# Mutating a nanobody against the anti-sigma F factor antagonist

The target is the anti-sigma F factor antagonist from Bacillota.

Target sequence: MATEYQVENRTLYVRLDGELDHHLAERVRHKCDVILKSYPIRDIEFDFKNTGFMDSSGVGMILGRYKQLKPLGGTVSVVNVNDVVKRIVHMAGLHKIINER

Starting nanobody, numbered sequentially rather than by an antibody scheme: EVQLVESGGGLVQPGGSLTLSCAASGFSISIKAGAWYRQAPGKKRELVAGISPGGSTKYMDSVKGRFTISRDNAKNSVYLQMNSLRAEDTAVYYCATEVSFPDDDDYSGDKAILWGQGTLVTVSS

Co-folded model of the target and the binder:
């Protein structure tokens, strides 16, 4: 399954595909790093339409992007989360630092 | 900085023509597929035309025979010639190119797309 990345203006849109576990989290982290080296990104949006679950590796990956963008005045958003992922976001405290839509 | 910049949009009467330009900066477009997409208000962004590095073209059915995508590698640019414009062609037009991950494991199948800012085309009496 393929993760999709789109760069528009200064926003990186990441469409996740499959469970956001250690393997996917490492792949997304690395590819976000590659993109951020090449393009002037301020904001990242993670689309969970095709992702129904994440573990602590996924939480850590999102938190890492927040820490990476905050000095630039940037934001991290998650969209299309289901009830399971939304609960994980809230239990991990991510809702305090990222935008949910 | 690495970007795509569209130009050439505007207001035109039905039956008229426009040429859209997409200039790449910060990288060479010559080895990449180029594409034009459009997005009308309240609708999803849809592929209008694509052109491969080798010059092969594809078009959505509704624009075949009216629109022509082309590239000029010496000018690092992709173009969309739009003829016989209709009201339903009204949209923001976006240039796009695929970005590869050359230092990554490519069997993941991950894709990256770089978008331009868009140029508005309005077809109206």
């Amino acid at each position: 399954m393929a993760t999709e990345y789109q760069v528009e203006n200064r926003t990186l849109y990441v469409r996740l595909d499959g469970e956001l576990d250690h393997h996917l989290a490492e792949r997304v982290r690395h590819k976000c790093d590659v993109i951020l080296k090449s393009y002037p990104i301020r904001d990242i949006e993670f689309d969970f339409k095709n992702t129904g679950f994440m573990d602590s590796s996924g939480v850590g990956m999102i938190l890492g992007r927040y820490k990476q963008l905050k000095p630039l005045g940037g934001t991290v958003s998650v969209v299309n989360v289901n009830d399971v992922v939304k609960r994980i976001v809230h239990m991990a405290g991510l809702h305090k630092i990222i935008n949910e839509r | 900085e690495v970007q795509l910049v569209e130009s050439g949009g505007g207001l035109v009467q039905p039956g008229g023509s426009l040429t859209l330009s997409c200039a790449a900066s910060g990288f060479s477009i010559s080895i990449k597929a180029g594409a034009w997409y459009r997005q009308a208000p309240g609708k999803k962004r849809e592929l209008v035309a694509g052109i491969s590095p080798g010059g092969s073209t594809k078009y959505m059915d509704s624009v075949k025979g009216r629109f022509t995508i082309s590239r000029d590698n010496a000018k690092n640019s992709v173009y969309l010639q739009m003829n016989s414009l209709r009201a339903e062609d009204t949209a923001v037009y976006y240039c796009a190119t695929e970005v590869s991950f050359p230092d990554d494991d490519d069997y993941s199948g991950d894709k990256a797309i770089l978008w331009g800012q868009g140029t508005l085309v309005t077809v109206s009496s």

Every structure here, and every effect on binding, is computed rather than measured.

## Round 1: F101→W and D110→W

Let's talk about F101→W and D110→W, both in the binder's CDR3 loop. Together they are predicted to hurt binding badly, so the starting design remains our baseline.

In that design, F101 rests against target Y5, K31, V34 and I35. Binder D110 hydrogen-bonds to the backbone of target T3 and forms salt bridges with target R27 and K31. The variant cannot be placed reliably on the target. The tryptophans may crowd these sites, and one removes a complementary charge, but their effects cannot be separated.

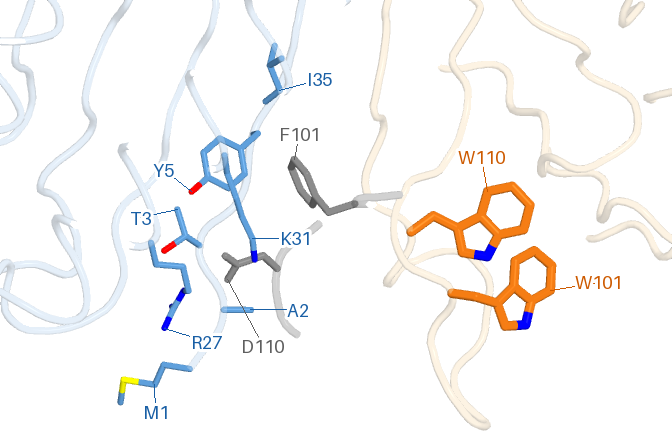
F101→W and D110→W overlaid on the earlier pose near target T3, Y5, R27, K31 and I35, with old side chains gray, new ones orange and target residues blue. Only one of the repeated predictions is pictured each time, with dashes for its possible hydrogen bonds; the discussion ignores those that don't recur across predictions.

## Round 2: S108→G

With S108→G in CDR3, the binder's predicted hold on the target loosens, and the baseline stays.

Serine lies against target R27 and hydrogen-bonds to target K31, whereas glycine makes no lasting contact. Binder Y107 moves against both residues, apparently without compensating, and binder D110 loses its packing on target T3. The missing hydroxyl or a more flexible loop could explain the loss.

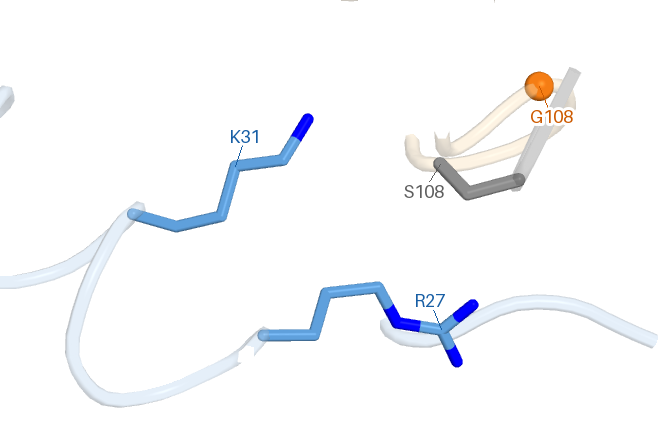
S108→G beside target R27 and K31.

## Round 3: G34→M and D110→V

Judged against the baseline, the variant with G34→M and D110→V has a far looser predicted hold. Neither mutation is kept.

Binder G34, in CDR1, has no stable contact to lose, though methionine could disturb the nanobody's own packing. Valine at 110 cannot reproduce aspartate's salt bridges with target R27 and K31. No dependable bound arrangement emerges, and either mutation could be responsible.

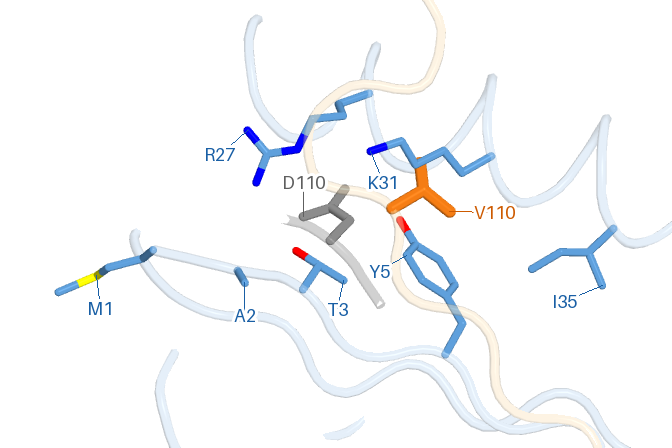
D110→V overlaid on the earlier pose, near target T3, Y5, R27 and K31.

## Round 4: V99→L and F101→D

The next entry, V99→L with F101→D in CDR3, is a large predicted regression from the baseline and is discarded.

Binder V99 ordinarily touches target Y39, but this variant's position on the target is uncertain. Leucine only modestly enlarges valine, while aspartate replaces an aromatic ring with a charge beside the target's nonpolar V34 and I35. That makes F101→D the likelier culprit on chemical grounds.

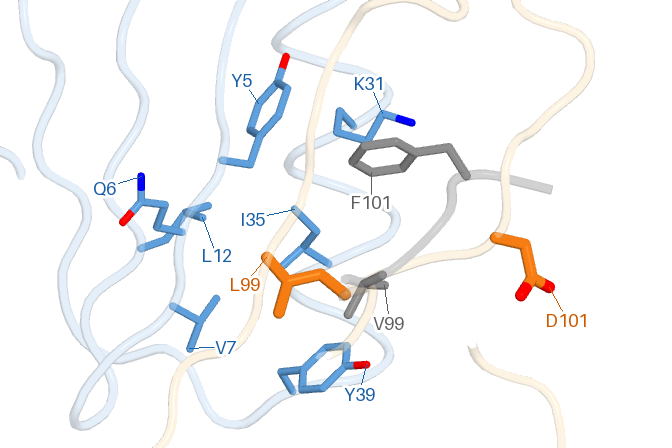
V99→L and F101→D with target Y5, V7, K31, I35 and Y39.

## Round 5: K111→N

For the CDR3 mutation K111→N, the computed call is greatly weakened binding relative to the baseline. Lysine stays.

Binder K111 makes backbone hydrogen bonds with target T3 and Y5, as neighbouring strands do in a sheet. Asparagine could in principle make the same bonds, yet the variant yields no trustworthy complex. The contacts don't explain this, although asparagine's lower preference for an extended backbone might.

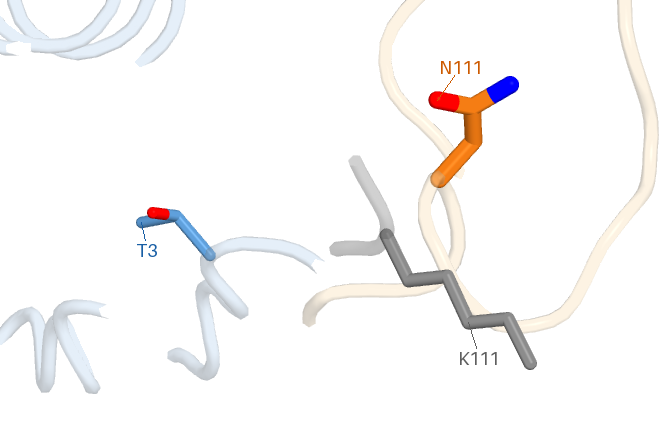
K111→N beside target T3.

## Round 6: F101→Y and I113→L

Let's consider F101→Y and I113→L, both in CDR3. They sharply reduce predicted binding and are dropped.

Tyrosine adds a hydroxyl to a ring in partly nonpolar surroundings. Binder I113 pairs its backbone with target Y5 and V7, and leucine lacks the beta branching that favors such strand geometry. Either could matter, but with no credible placement of the variant, we have no new contacts to inspect.

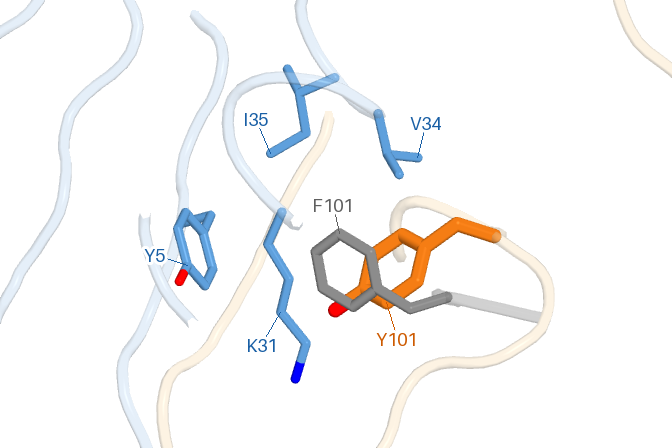
F101→Y overlaid on the earlier pose, among target Y5, K31, V34 and I35.

## Round 7: V99→W and G109→L

With V99→W and G109→L in CDR3, the modelled hold loosens dramatically, so the baseline stands.

Tryptophan may be too large for valine's place against target Y39. Binder G109 only grazes target A2, but leucine there could add unwelcome nonpolar bulk. Both ideas are tentative, because the variant has no well-defined binding position.

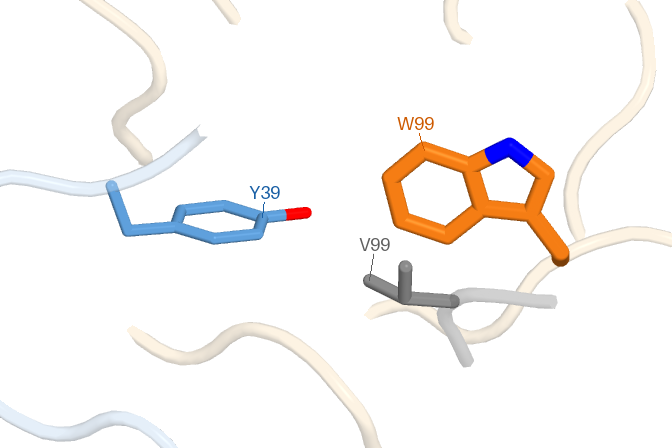
V99→W overlaid on the earlier pose beside target Y39.

## Round 8: I29→V and G109→D

Compared with the baseline, the variant carrying I29→V and G109→D has a firmer predicted hold. It becomes the new baseline.

Binder position 29, in CDR1, makes no persistent contact before or after, and position 109 still just brushes target A2. The differences lie elsewhere. Binder D103 gains a salt bridge with target K37, while binder F101 and I113 gain packing on target S38 and Q6, respectively. In exchange, binder V99 leaves target Y39, and target K31 loses its packing with binder F101 and its hydrogen bond with binder S108. This suggests that CDR3 resettles, though neither mutation can take sole credit.

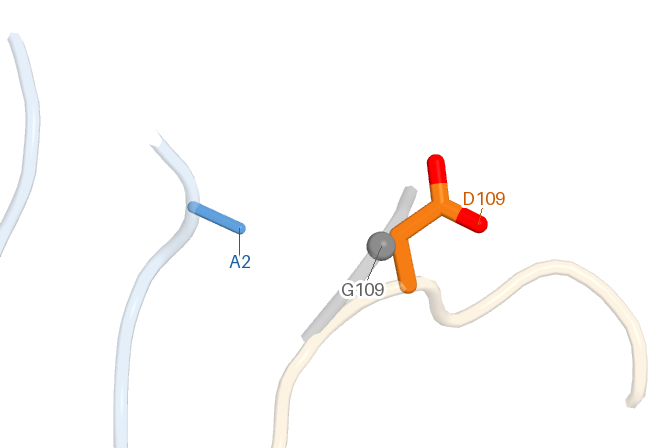
G109→D near target A2.

## Round 9: A112→L

Our next entry, A112→L in CDR3, is a predicted improvement on the baseline and is carried forward.

Alanine scarcely reaches target Y5 and K31. Leucine nestles against target Y5, I35 and Y39, plausibly filling a hydrophobic space between the target's strand and helix. Nearby, binder F101 shifts from target V34 and S38 to Y5 and K31, and binder P102 picks up target V34. The gain comes despite losing the salt bridge between binder D103 and target K37.

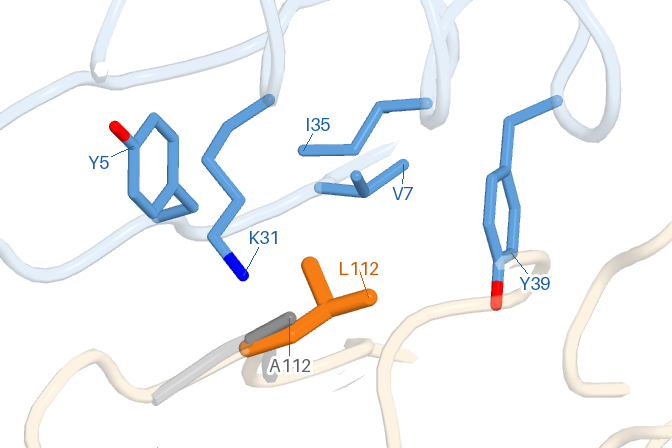
A112→L among target Y5, V7, K31, I35 and Y39.

## Round 10: F101→Y

For F101→Y on its own, the prediction is weaker binding than the baseline, so phenylalanine stays.

Phenylalanine contacts target Y5, K31 and I35. Tyrosine keeps Y5 and K31 but loses I35, perhaps because its hydroxyl is poorly accommodated near that nonpolar side chain. This mutation may therefore have contributed in round 6, although the baseline there is different.

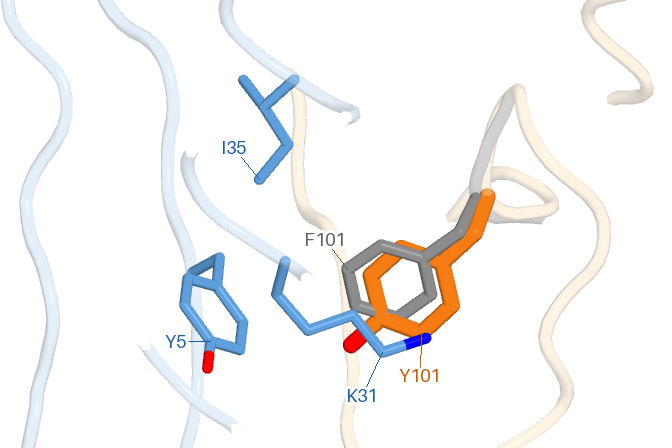
F101→Y with target Y5, K31 and I35.

## Round 11: Y107→N and D110→T

Let's turn to Y107→N and D110→T in CDR3. The pair is expected to hurt binding and is not kept.

Neither residue at binder position 107 engages the target consistently. Threonine at 110 still touches target Y5, but loses aspartate's salt bridge with target R27 and its hydrogen bond and packing with target T3. Binder K111 also loses its backbone bond to T3, suggesting that D110 helps secure this end of the strand pairing.

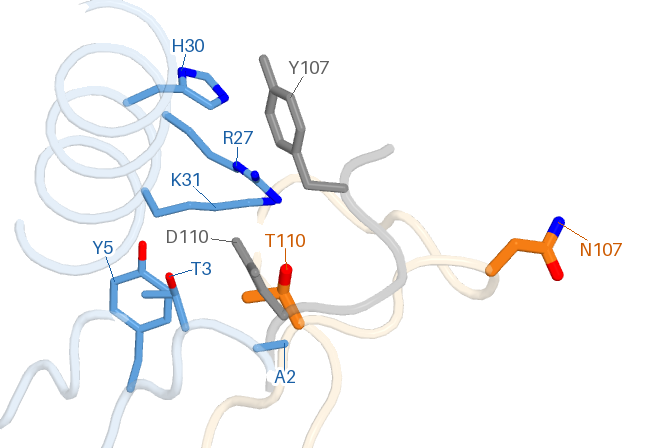
Y107→N and D110→T near target T3, Y5, R27, H30 and K31.

## Round 12: F101→D and Y107→D

With F101→D and Y107→D, the binder's computed grip slackens, and the baseline is retained.

Aspartate at 101 gives up the ring's packing and merely skims target V34, while binder P102 comes away from target V34 and S38. Binder position 107 has no steady partner either way. The contacts thus point toward the lost phenylalanine, without isolating it.

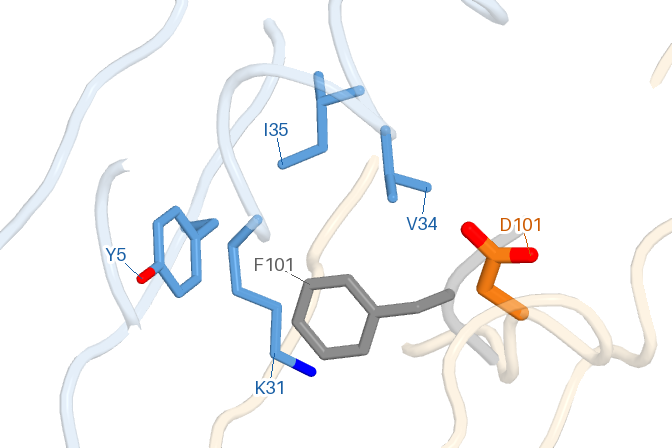
F101→D near target Y5, K31, V34 and I35.

## Round 13: D104→E

Judged against the baseline, the D104→E variant's predicted hold is about the same, and the mutation is not adopted.

This CDR3 aspartate has only a glancing contact with target K31, and glutamate finds no regular partner. Keeping the charge while lengthening a peripheral side chain seems to matter little.

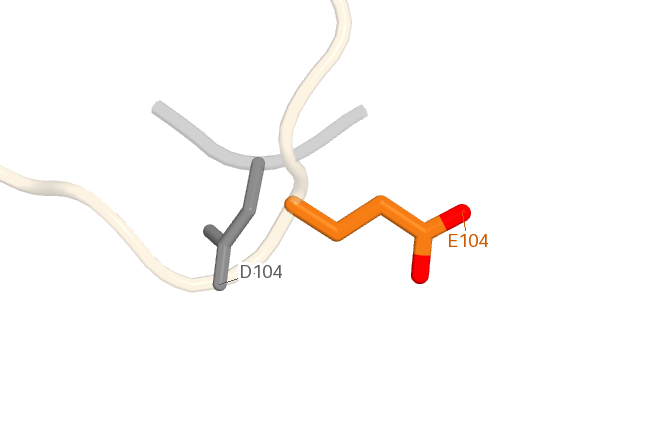
D104→E, with no target residue close enough to be drawn.

## Round 14: D103→K and D110→F

The entry for D103→K with D110→F, both in CDR3, is a steep predicted regression. The baseline stays.

Binder D103 leans on target V34, a contact that lysine loses. Phenylalanine at 110 abandons target T3 and R27 and sits against target Y5, K31 and I35. Binder F101 loses those very partners and moves to target V34. The rings appear to compete for one patch, so the new packing may only replace what was already there while sacrificing polar bonds.

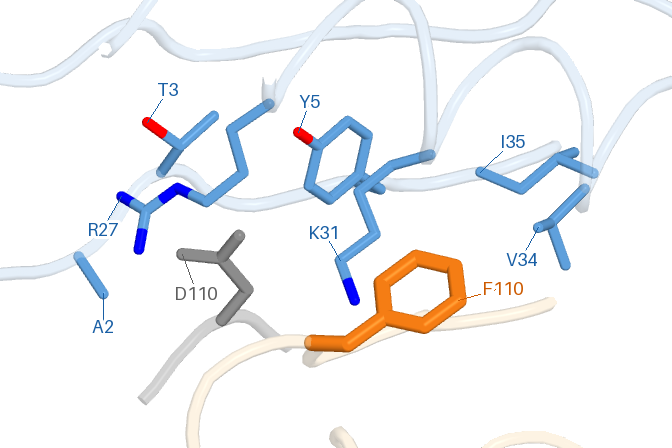
D110→F among target T3, Y5, R27, K31, V34 and I35.

## Round 15: F101→D and D105→S

For F101→D with D105→S in CDR3, the computed call is weakened binding, and both are set aside.

Aspartate at 101 makes no sustained contact, and serine removes binder D105's salt bridge with target K31. Binder D104 takes over that bridge, but binder P102 loses target V34 and S38, and binder D110 loses packing on target T3. A neighbouring acid can apparently substitute for a charge, while nothing replaces the ring.

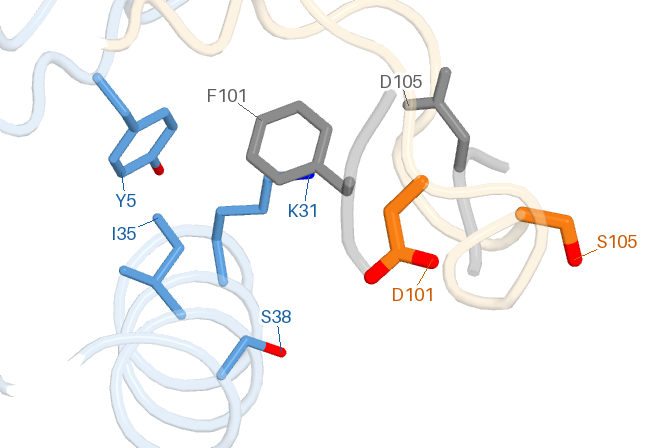
F101→D and D105→S near target Y5, K31, I35 and S38.

## Round 16: P102→V and Y107→H

Let's talk about P102→V and Y107→H in CDR3. They leave predicted binding essentially unchanged, so we keep the baseline.

Proline rests on target V34 and S38, which valine only brushes. Histidine, like tyrosine, has no settled contact at binder position 107. Unless the mutations offset each other, proline's packing seems dispensable.

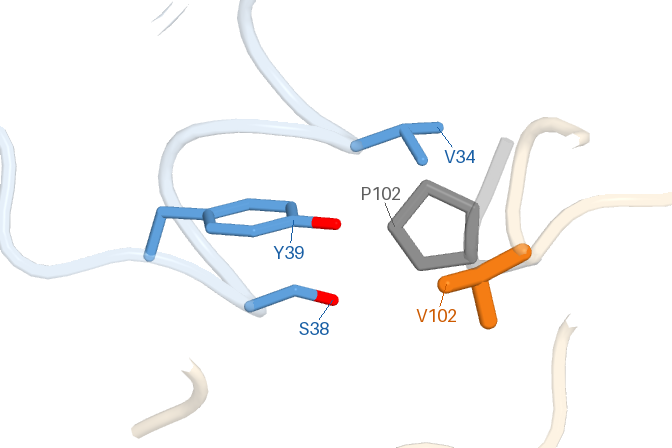
P102→V beside target V34, S38 and Y39.

## Round 17: S100→P and Y107→D

With S100→P and Y107→D in CDR3, the predicted hold tightens, and both join the baseline.

Neither position has a stable target contact before or after, so contacts don't explain the gain. Proline may stiffen the loop beside binder F101, and aspartate may be drawn toward the target's positive R27 and K31 from a distance. Y107→D also appears in round 12, where losing F101 could have masked a benefit. Neither mutation is tested alone.

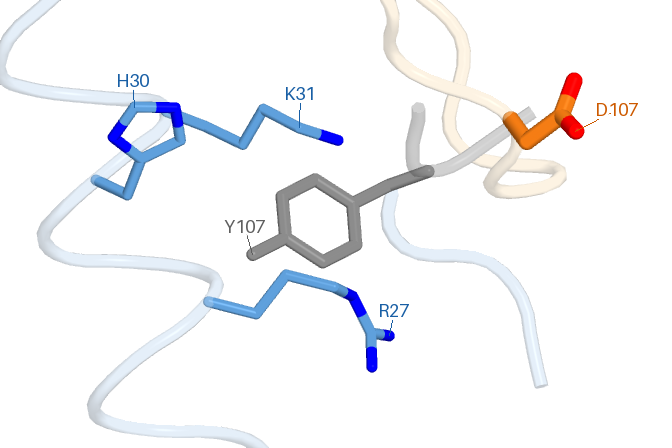
Y107→D with target R27, H30 and K31.

## What this target wants from a binder

The best design carries I29→V, S100→P, Y107→D, G109→D and A112→L, and is predicted to bind far better than the starting nanobody.

Final sequence: EVQLVESGGGLVQPGGSLTLSCAASGFSVSIKAGAWYRQAPGKKRELVAGISPGGSTKYMDSVKGRFTISRDNAKNSVYLQMNSLRAEDTAVYYCATEVPFPDDDDDSDDKLILWGQGTLVTVSS

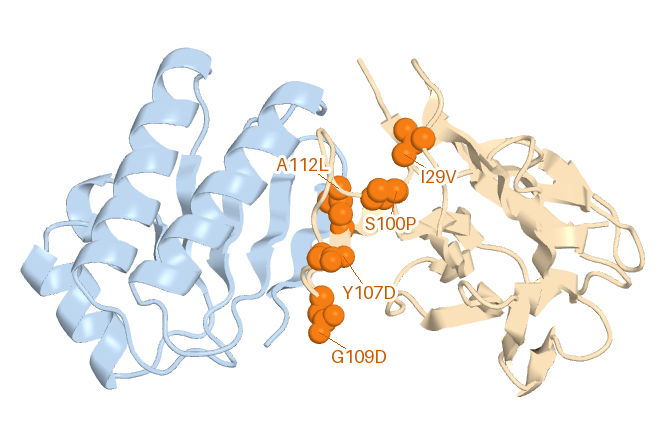
The final complex, with the target pale blue, the binder pale orange and side chains that differ from the start as orange spheres.

The predictions favor a binder that pairs with the target's strand: binder K111, I113 and W115 make backbone hydrogen bonds along target T3, Y5 and V7. Beside this, they favor well-fitted hydrophobic side chains, with binder F101 and L112 against target Y5 and I35, and binder L114 against target V7 and Y39. Framework contacts, including binder V2 on target Y39 and binder R45's salt bridge with target E8, are present but untested.

They also favor acidic side chains facing target R27 and K31. In the final model, binder D110 bridges both and hydrogen-bonds to target T3, while binder D106 adds a salt bridge and S108 a hydrogen bond to target K31.

The modelled results argue against replacing binder F101, even with tyrosine, and against removing D110's charge, trimming S108 to glycine or putting asparagine at 111. Binder positions 102, 104 and 107 appear more tolerant of change.